Substitutions in a minibinder for a phage tail terminator protein

The binder covered a surface of the target where an exposed β-strand ran beside a helix, with charged and polar side chains around a largely hydrophobic centre. The target was a phage tail terminator protein from Erythrobacteraceae, possibly a single domain of it. All structures and binding effects here came from computation, not from measurement.

Target sequence: MIASQPIADRLREAGCEHVSGLFEFAQLKSPPRALPAHFVIPENERAQGSQRVGAYDQKLTFAFSVVIVMKPAGRAGHAAVDEQLHDEIARVKDALFGWQHPEAASGCFLAGGRLLDIDASALSWAVEFTTHYRERKV

Starting binder: MESTDEVLEKIEEWQEESDEKFQEFREEFDEKLDEDDEEAQAEAQKEFLEFFDEMLEEFLELLEELYEAAEEG

Modelled complex:
Amino acid sequence: MIASQPIADRLREAGCEHVSGLFEFAQLKSPPRALPAHFVIPENERAQGSQRVGAYDQKLTFAFSVVIVMKPAGRAGHAAVDEQLHDEIARVKDALFGWQHPEAASGCFLAGGRLLDIDASALSWAVEFTTHYRERKV
Amino acid sequence: MESTDEVLEKIEEWQEESDEKFQEFREEFDEKLDEDDEEAQAEAQKEFLEFFDEMLEEFLELLEELYEAAEEG
């Protein structure tokens, strides 16, 4: 599995002020006080295609998400929340789509997006990506 | 005027439709990866990005409806 730190660093370079990872996300008991917040979440890793067992060169797909947590609409009004969500999703896409992780053999591909949660305290939305790398047996 | 519950139901329907279509795109993209056809991969990703943007716009419209319904309540 490739490291999440370069992804977090790329997001910070793109202007995401509060980026953390799986451990921080898993330890949340309530929404972070500093919002918007971003979490880099490794999802899975799988062999690509009809690879033969025992091949010396294997292409692996790494899937990850960037979870955006932001305040729901408040006294500032709902138009501001729509714009903020749109802008945060665009920031993540612009930073990562086509960007190549140092350990990867390809740029990141878009894999989807979904609402994770919405309540009075927070809105959470995931932007999903894949990238590929090769694992060789010498 | 729709209630927040009615808009939340629309959002659930949006999520179900969105999940199904994204899964179809992921499966199609995996086929292009298996074939090592870089041109087909790029075309598939262009379609994926266009669909992503369409579904996001739909969600943002529903989100606005949700907040408007909450203001009425």

The binder lay across this surface with two helices. Each step altered the working design, the best one up to that point, and was compared with it.

1. F52T and L63K changed the binder's second helix. Phe52 had nestled among the target's Ile89, Lys93, Leu110, Gly112, Trp125 and Val127, and Leu63 had touched target Leu123. The variant was predicted to bind more weakly and was dropped. Thr52 hydrogen-bonded to target Lys93 and Lys63 formed a salt bridge with target Asp82, but these polar gains probably could not repay the loss of the ring's hydrophobic contacts.

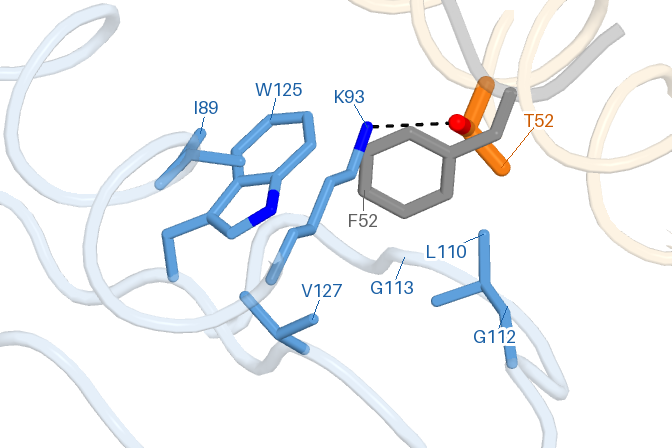
F52T beside target Ile89, Lys93, Leu110, Trp125 and Val127, with the old side chain gray, the new one orange and target residues blue. Here and below, any dashes link polar atoms that lie close in one sampled model; the description keeps to bonds found in a majority of the models.

2. F29R replaced a ring resting on the target's Phe109, and D53S removed a salt bridge to its Lys93. The pair was predicted to be harmless but no improvement, so the working design stood. Arg29 hydrogen-bonded to the backbone of target Leu110, while Ser53 found no lasting partner. Binder Leu33 now met target Phe109, perhaps making up for the missing ring.

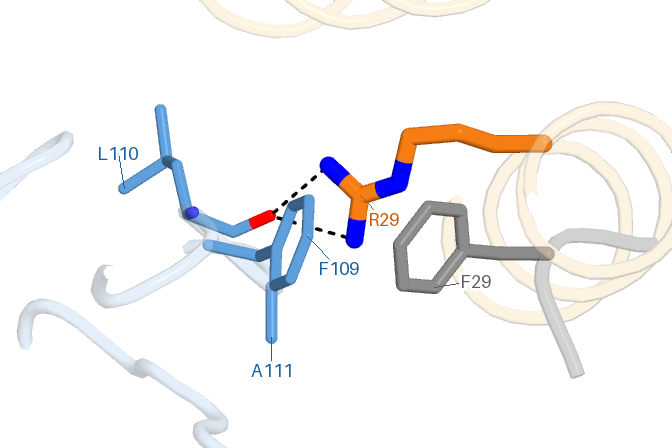
F29R with target Phe109, Leu110 and Ala111.

3. Q15D and Q45L replaced glutamines that hydrogen-bonded to the target backbone, at Leu115 and Leu110 respectively. Gln15 had also touched target Arg114, and Gln45 target Phe97 and Phe109. The predicted effect was strongly negative, and neither was kept. The binder could not be placed reliably, leaving its new contacts unknown. Aspartate is shorter and leucine has no polar tip, so both backbone bonds may have been lost.

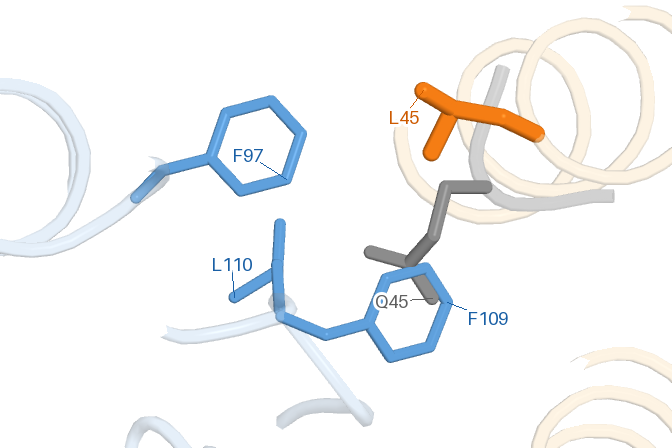
Q45L with target Phe97, Phe109 and Leu110.

4. S18F enlarged a binder serine that had no regular target contact, and D36A removed a loop residue's salt bridge to target Lys59. This design was predicted to bind more weakly and was set aside. Phe18 covered target Gly112 and Gly113, but binder Phe22 left them, and binder Arg26 lost its bond to the backbone of target Ala111. The new ring seemed merely to displace an existing one, while Ala36 contributed no contact.

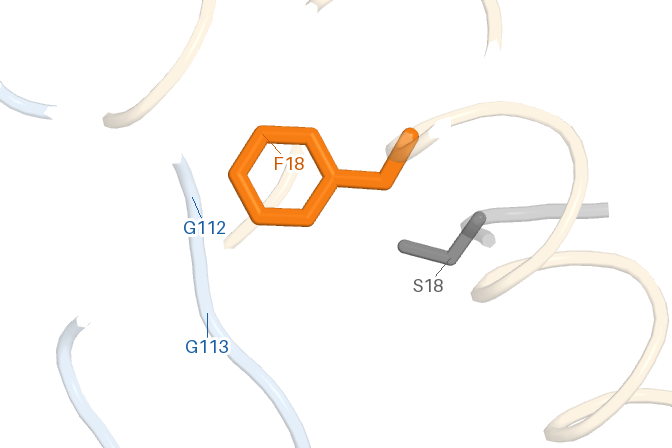
S18F with target Gly112 and Gly113.

5. L33M altered a leucine touching the target's Gln48 and His132, and F52W enlarged the ring between the target's helix and strands. Together they were predicted to be harmful and were discarded. Met33 retained only His132. Trp52 reached target Gly113 but lost Lys93 and Trp125, and binder Arg26 came away from target Ala111. With the threonine result, this suggested a site sized for phenylalanine, although neither change was tested alone.

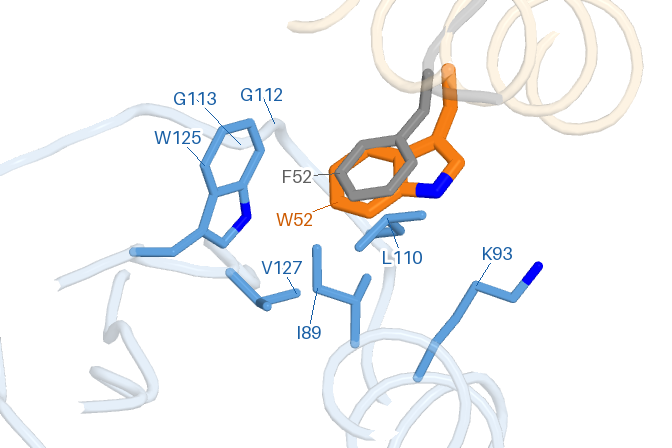
F52W among target Ile89, Lys93, Leu110, Gly113, Trp125 and Val127.

6. F48L shrank a side chain lying over target Leu110, Ala111 and Gly112, and L60I reshaped one against target Leu85 and His86. The result was predicted to bind more tightly and became the working design. Leu48 kept Leu110 and Ala111, while Ile60 exchanged Leu85 for target Asp82. Less bulk may have let the helix settle better, but the contacts did not clearly explain the gain or assign it to either substitution.

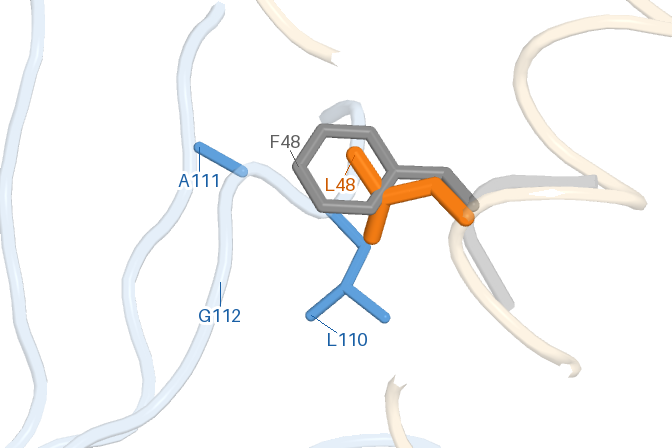
F48L with target Leu110, Ala111 and Gly112.

7. F29V shortened the binder residue on target Phe109, and F59Y added a hydroxyl to a ring beside target Leu85, Leu115 and Trp125. The predicted effect was severely negative, with no trustworthy bound arrangement, and the pair was rejected. Burying a hydroxyl among hydrophobic groups could have been costly. Position 29 had accepted arginine, but the much shorter valine might also have contributed.

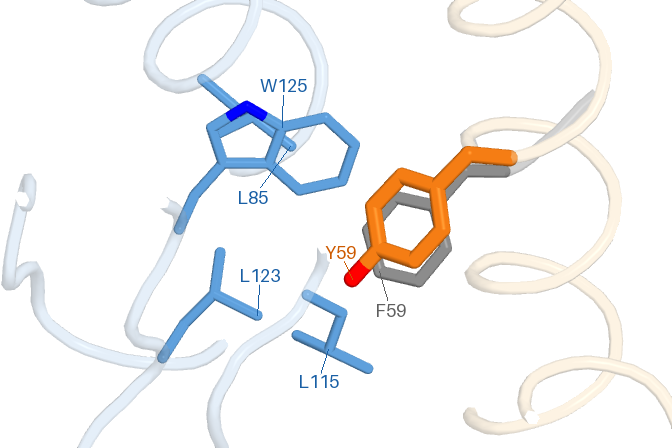
F59Y among target Leu85, Leu115, Leu123 and Trp125.

8. D19E and R26L changed the binder's first helix. Asp19 had formed a salt bridge with target Arg114, and Arg26 had paired with target Glu128 while hydrogen-bonding to the backbone of Ala111. The variant was predicted to bind far more weakly and was abandoned. Glu19 only grazed Arg114, Leu26 kept just a nonpolar contact with Ala111, and binder Leu48 lost its hold on the strand. The missing polar anchors were the likely cause.

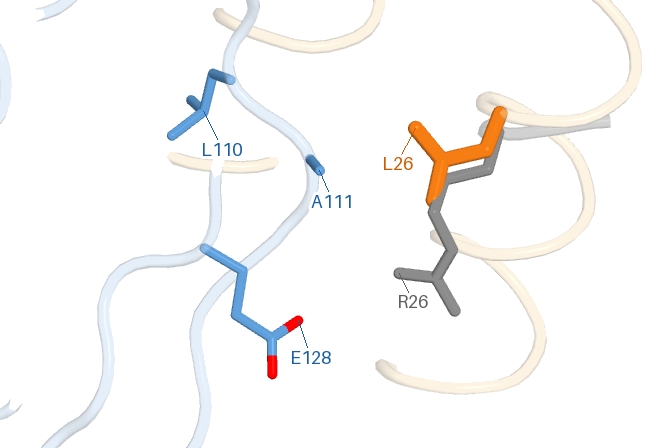
R26L with target Leu110, Ala111 and Glu128.

9. L33I and Q45I introduced isoleucines where binder Leu33 had touched target His132, and Gln45 had met target Phe109 and the backbone of Leu110. They were predicted to be very harmful and were not retained. No dependable model of the complex emerged. Like leucine in step 3, isoleucine could not supply the hydrogen bond at position 45, a plausible shared cause.

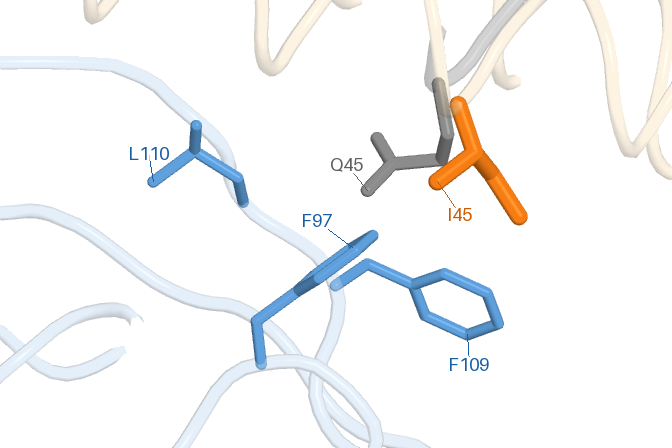
Q45I, with the variant overlaid on the earlier design's pose, beside target Phe97, Phe109 and Leu110.

10. F22Y modified the ring over target Gly112 and Gly113. Y67N replaced a tyrosine that touched target Pro72, Ala73, His78 and Val81 and bonded to the Ala73 backbone. The predicted effect was about neutral, and the working design stayed. Tyr22 hydrogen-bonded to the backbone of target Ala111 and touched Arg114, whereas Asn67 made only glancing contact. New contacts from binder Leu8 and Ile11 to target Ile118 may have offset the losses.

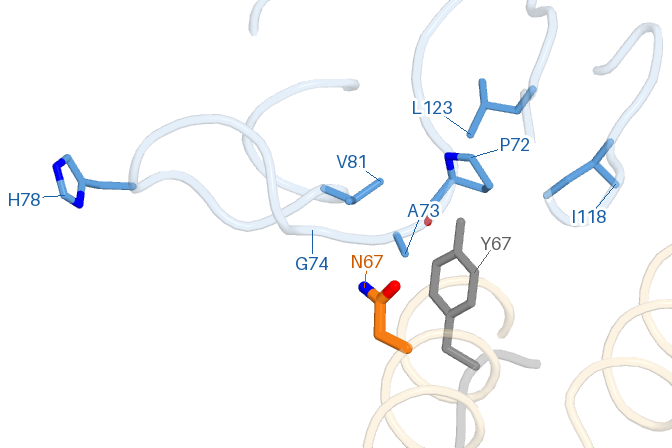
Y67N near target Pro72, Ala73, His78 and Val81.

11. Q41M changed a binder glutamine without a consistent partner, and I60S replaced the isoleucine against target Asp82 and His86. The combination was predicted to be helpful and was carried forward. Met41 rested on target Phe109, and Ser60 hydrogen-bonded to Asp82. An unfavourable approach between binder Glu64 and that same aspartate also disappeared. Each new side chain suited its neighbour, sulfur-containing chain against ring and hydroxyl against acid, so either could have helped.

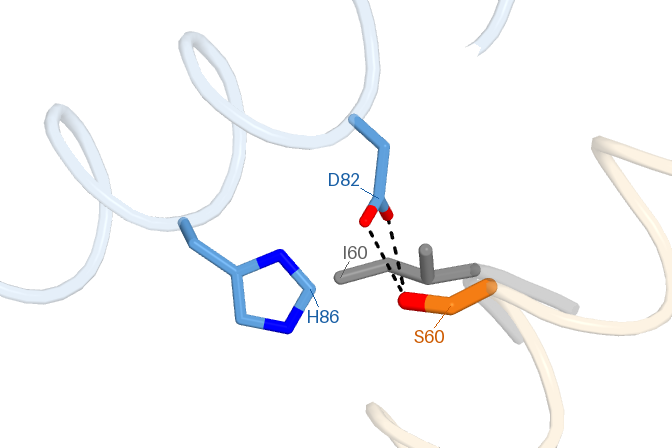
I60S with target Asp82 and His86.

12. D19Y removed the acid paired with target Arg114, and L56H replaced a leucine touching target His86, Ile89 and Trp125. The design was predicted to bind more weakly and was dropped. Tyr19 lay against Arg114 without a salt bridge, His56 lost His86, and binder Arg26 lost its links to target Ala111 and Glu128. As in step 8, disrupted charge pairing was a possible reason, here alongside a polar ring in a hydrophobic spot.

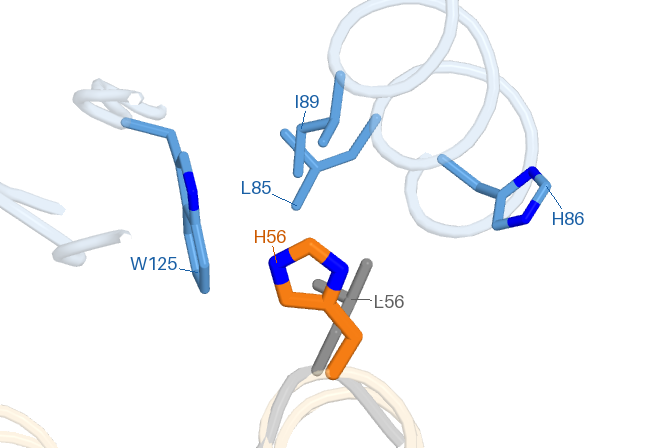
L56H with target Leu85, His86, Ile89 and Trp125.

13. F22Y again altered the ring over the target's glycines, now with L33K at a leucine touching target Gln48, Lys59 and His132. The predicted effect was negative, and neither was adopted. Tyr22 stayed on the glycines, while Lys33 hydrogen-bonded to target Thr61 and kept His132 but left Gln48 and Lys59. Since F22Y had appeared in a neutral pair, suspicion fell tentatively on placing a positive charge near target Lys59.

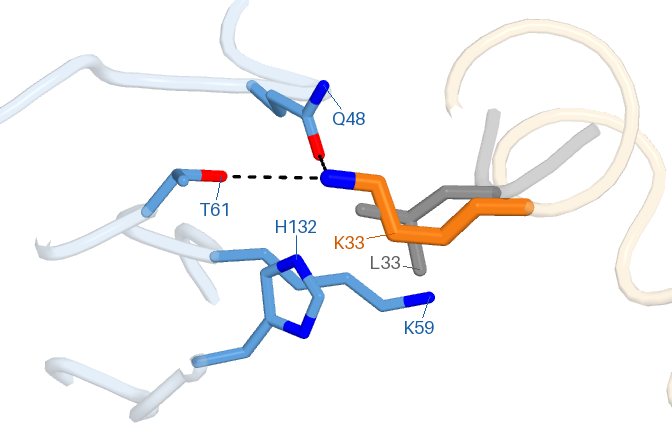
L33K with target Gln48, Lys59, Thr61 and His132.

14. Q45P replaced the glutamine bonded to the backbone of target Leu110, and F59Y revisited the ring among target Leu85, Leu115, Leu123 and Trp125. This variant was predicted to bind much more weakly and was discarded. Its placement was too uncertain to show contacts. Proline cannot donate that hydrogen bond and tends to distort helices, and the tyrosine hydroxyl again faced hydrophobic surroundings, so either might have sufficed.

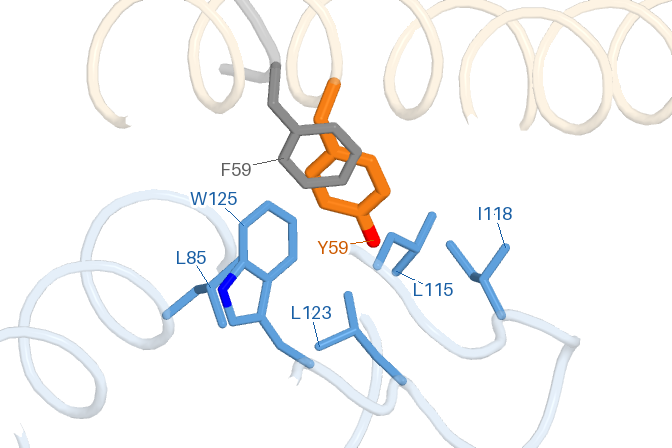
F59Y with target Leu85, Leu115, Ile118, Leu123 and Trp125.

15. L48N made the binder residue over target Leu110 and Ala111 polar, and Y67K replaced the tyrosine against target Ala73 and His78. The pair was predicted to be highly harmful and was rejected. The binder shifted, with Asn48 bonding to the backbone of target Leu110 and Lys67 to that of His78, while binder Arg26 lost its bond to Ala111. Because position 67 had tolerated asparagine, lost hydrophobicity at 48 was the likelier, though unproven, explanation.

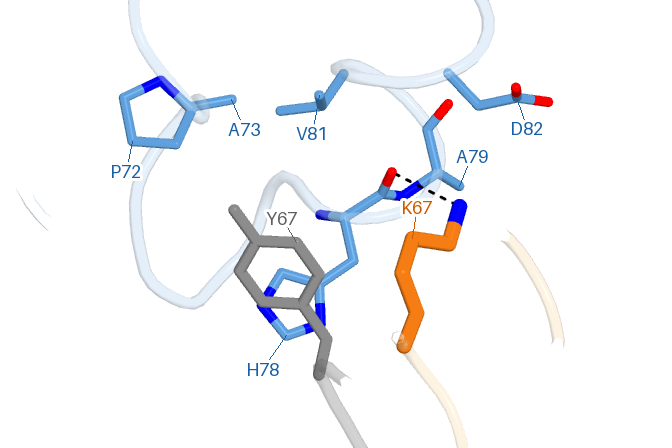
Y67K near target Pro72, Ala73, His78, Val81 and Asp82.

16. L48F and S60L restored starting residues where Leu48 had touched target Leu110 and Ala111 and Ser60 had bonded to target Asp82. The predicted effect was negative, so the working design remained. Phe48 regained target Gly112 and Leu60 met Asp82, Leu85 and His86, but the hydrogen bond vanished, as did contacts from binder Trp14, Met55 and Leu56. Consistent with step 6, extra bulk may have disturbed the fit nearby.

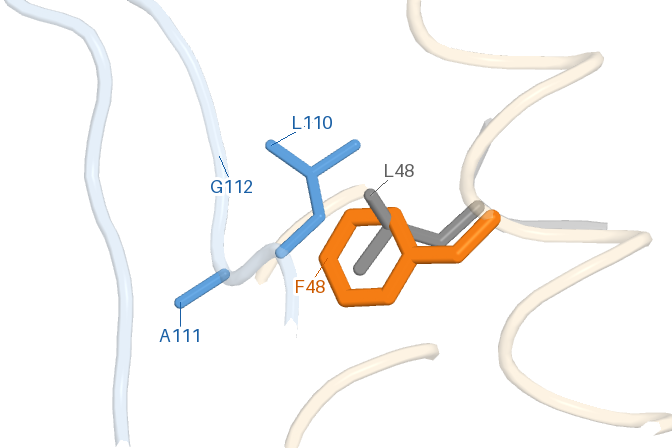
L48F with target Leu110, Ala111 and Gly112.

The best design came from step 11 and carried Q41M, F48L and L60S relative to the start. It was predicted to bind far more tightly than the starting binder, with a confidently modelled interface.

Final binder: MESTDEVLEKIEEWQEESDEKFQEFREEFDEKLDEDDEEAMAEAQKELLEFFDEMLEEFSELLEELYEAAEEG

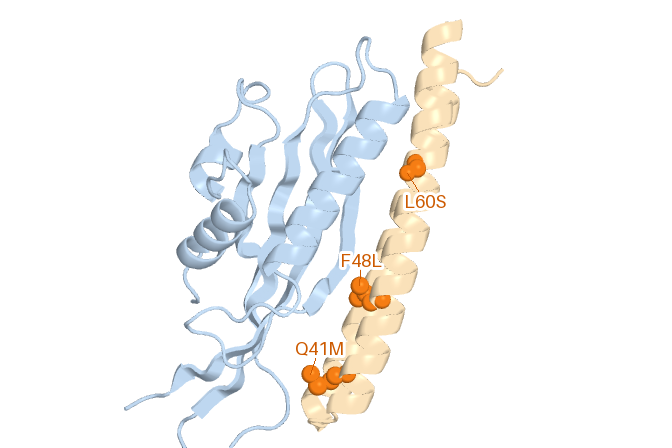
The final complex, with the target pale blue, the binder pale orange and side chains that differ from the start as orange spheres.

Because substitutions came in pairs, individual preferences remained inferences. The predictions favoured a hydrophobic centre, with binder Phe52 between target Ile89, Leu110 and Val127, Phe59 against target Leu85, Leu115 and Trp125, and leucines at binder positions 48 and 56. Along the target's exposed strand, they favoured binder Gln15, Arg26 and Gln45 bonding to the backbone, with an aromatic ring at 22 over the glycines. Every variant that replaced Gln45 lost a reliable pose.

At the rim, the predictions favoured binder Asp19 and Arg26 opposite target Arg114 and Glu128, leucine at 33, and the pairing of Met41 on target Phe109 with Ser60 beside target Asp82. Binder positions 29, 53 and 67 tolerated some change. The things to avoid were resizing Phe52, adding a hydroxyl at 59, making 48 or 56 polar, crowding the target's glycines, and giving up the backbone hydrogen bonds for nonpolar contact.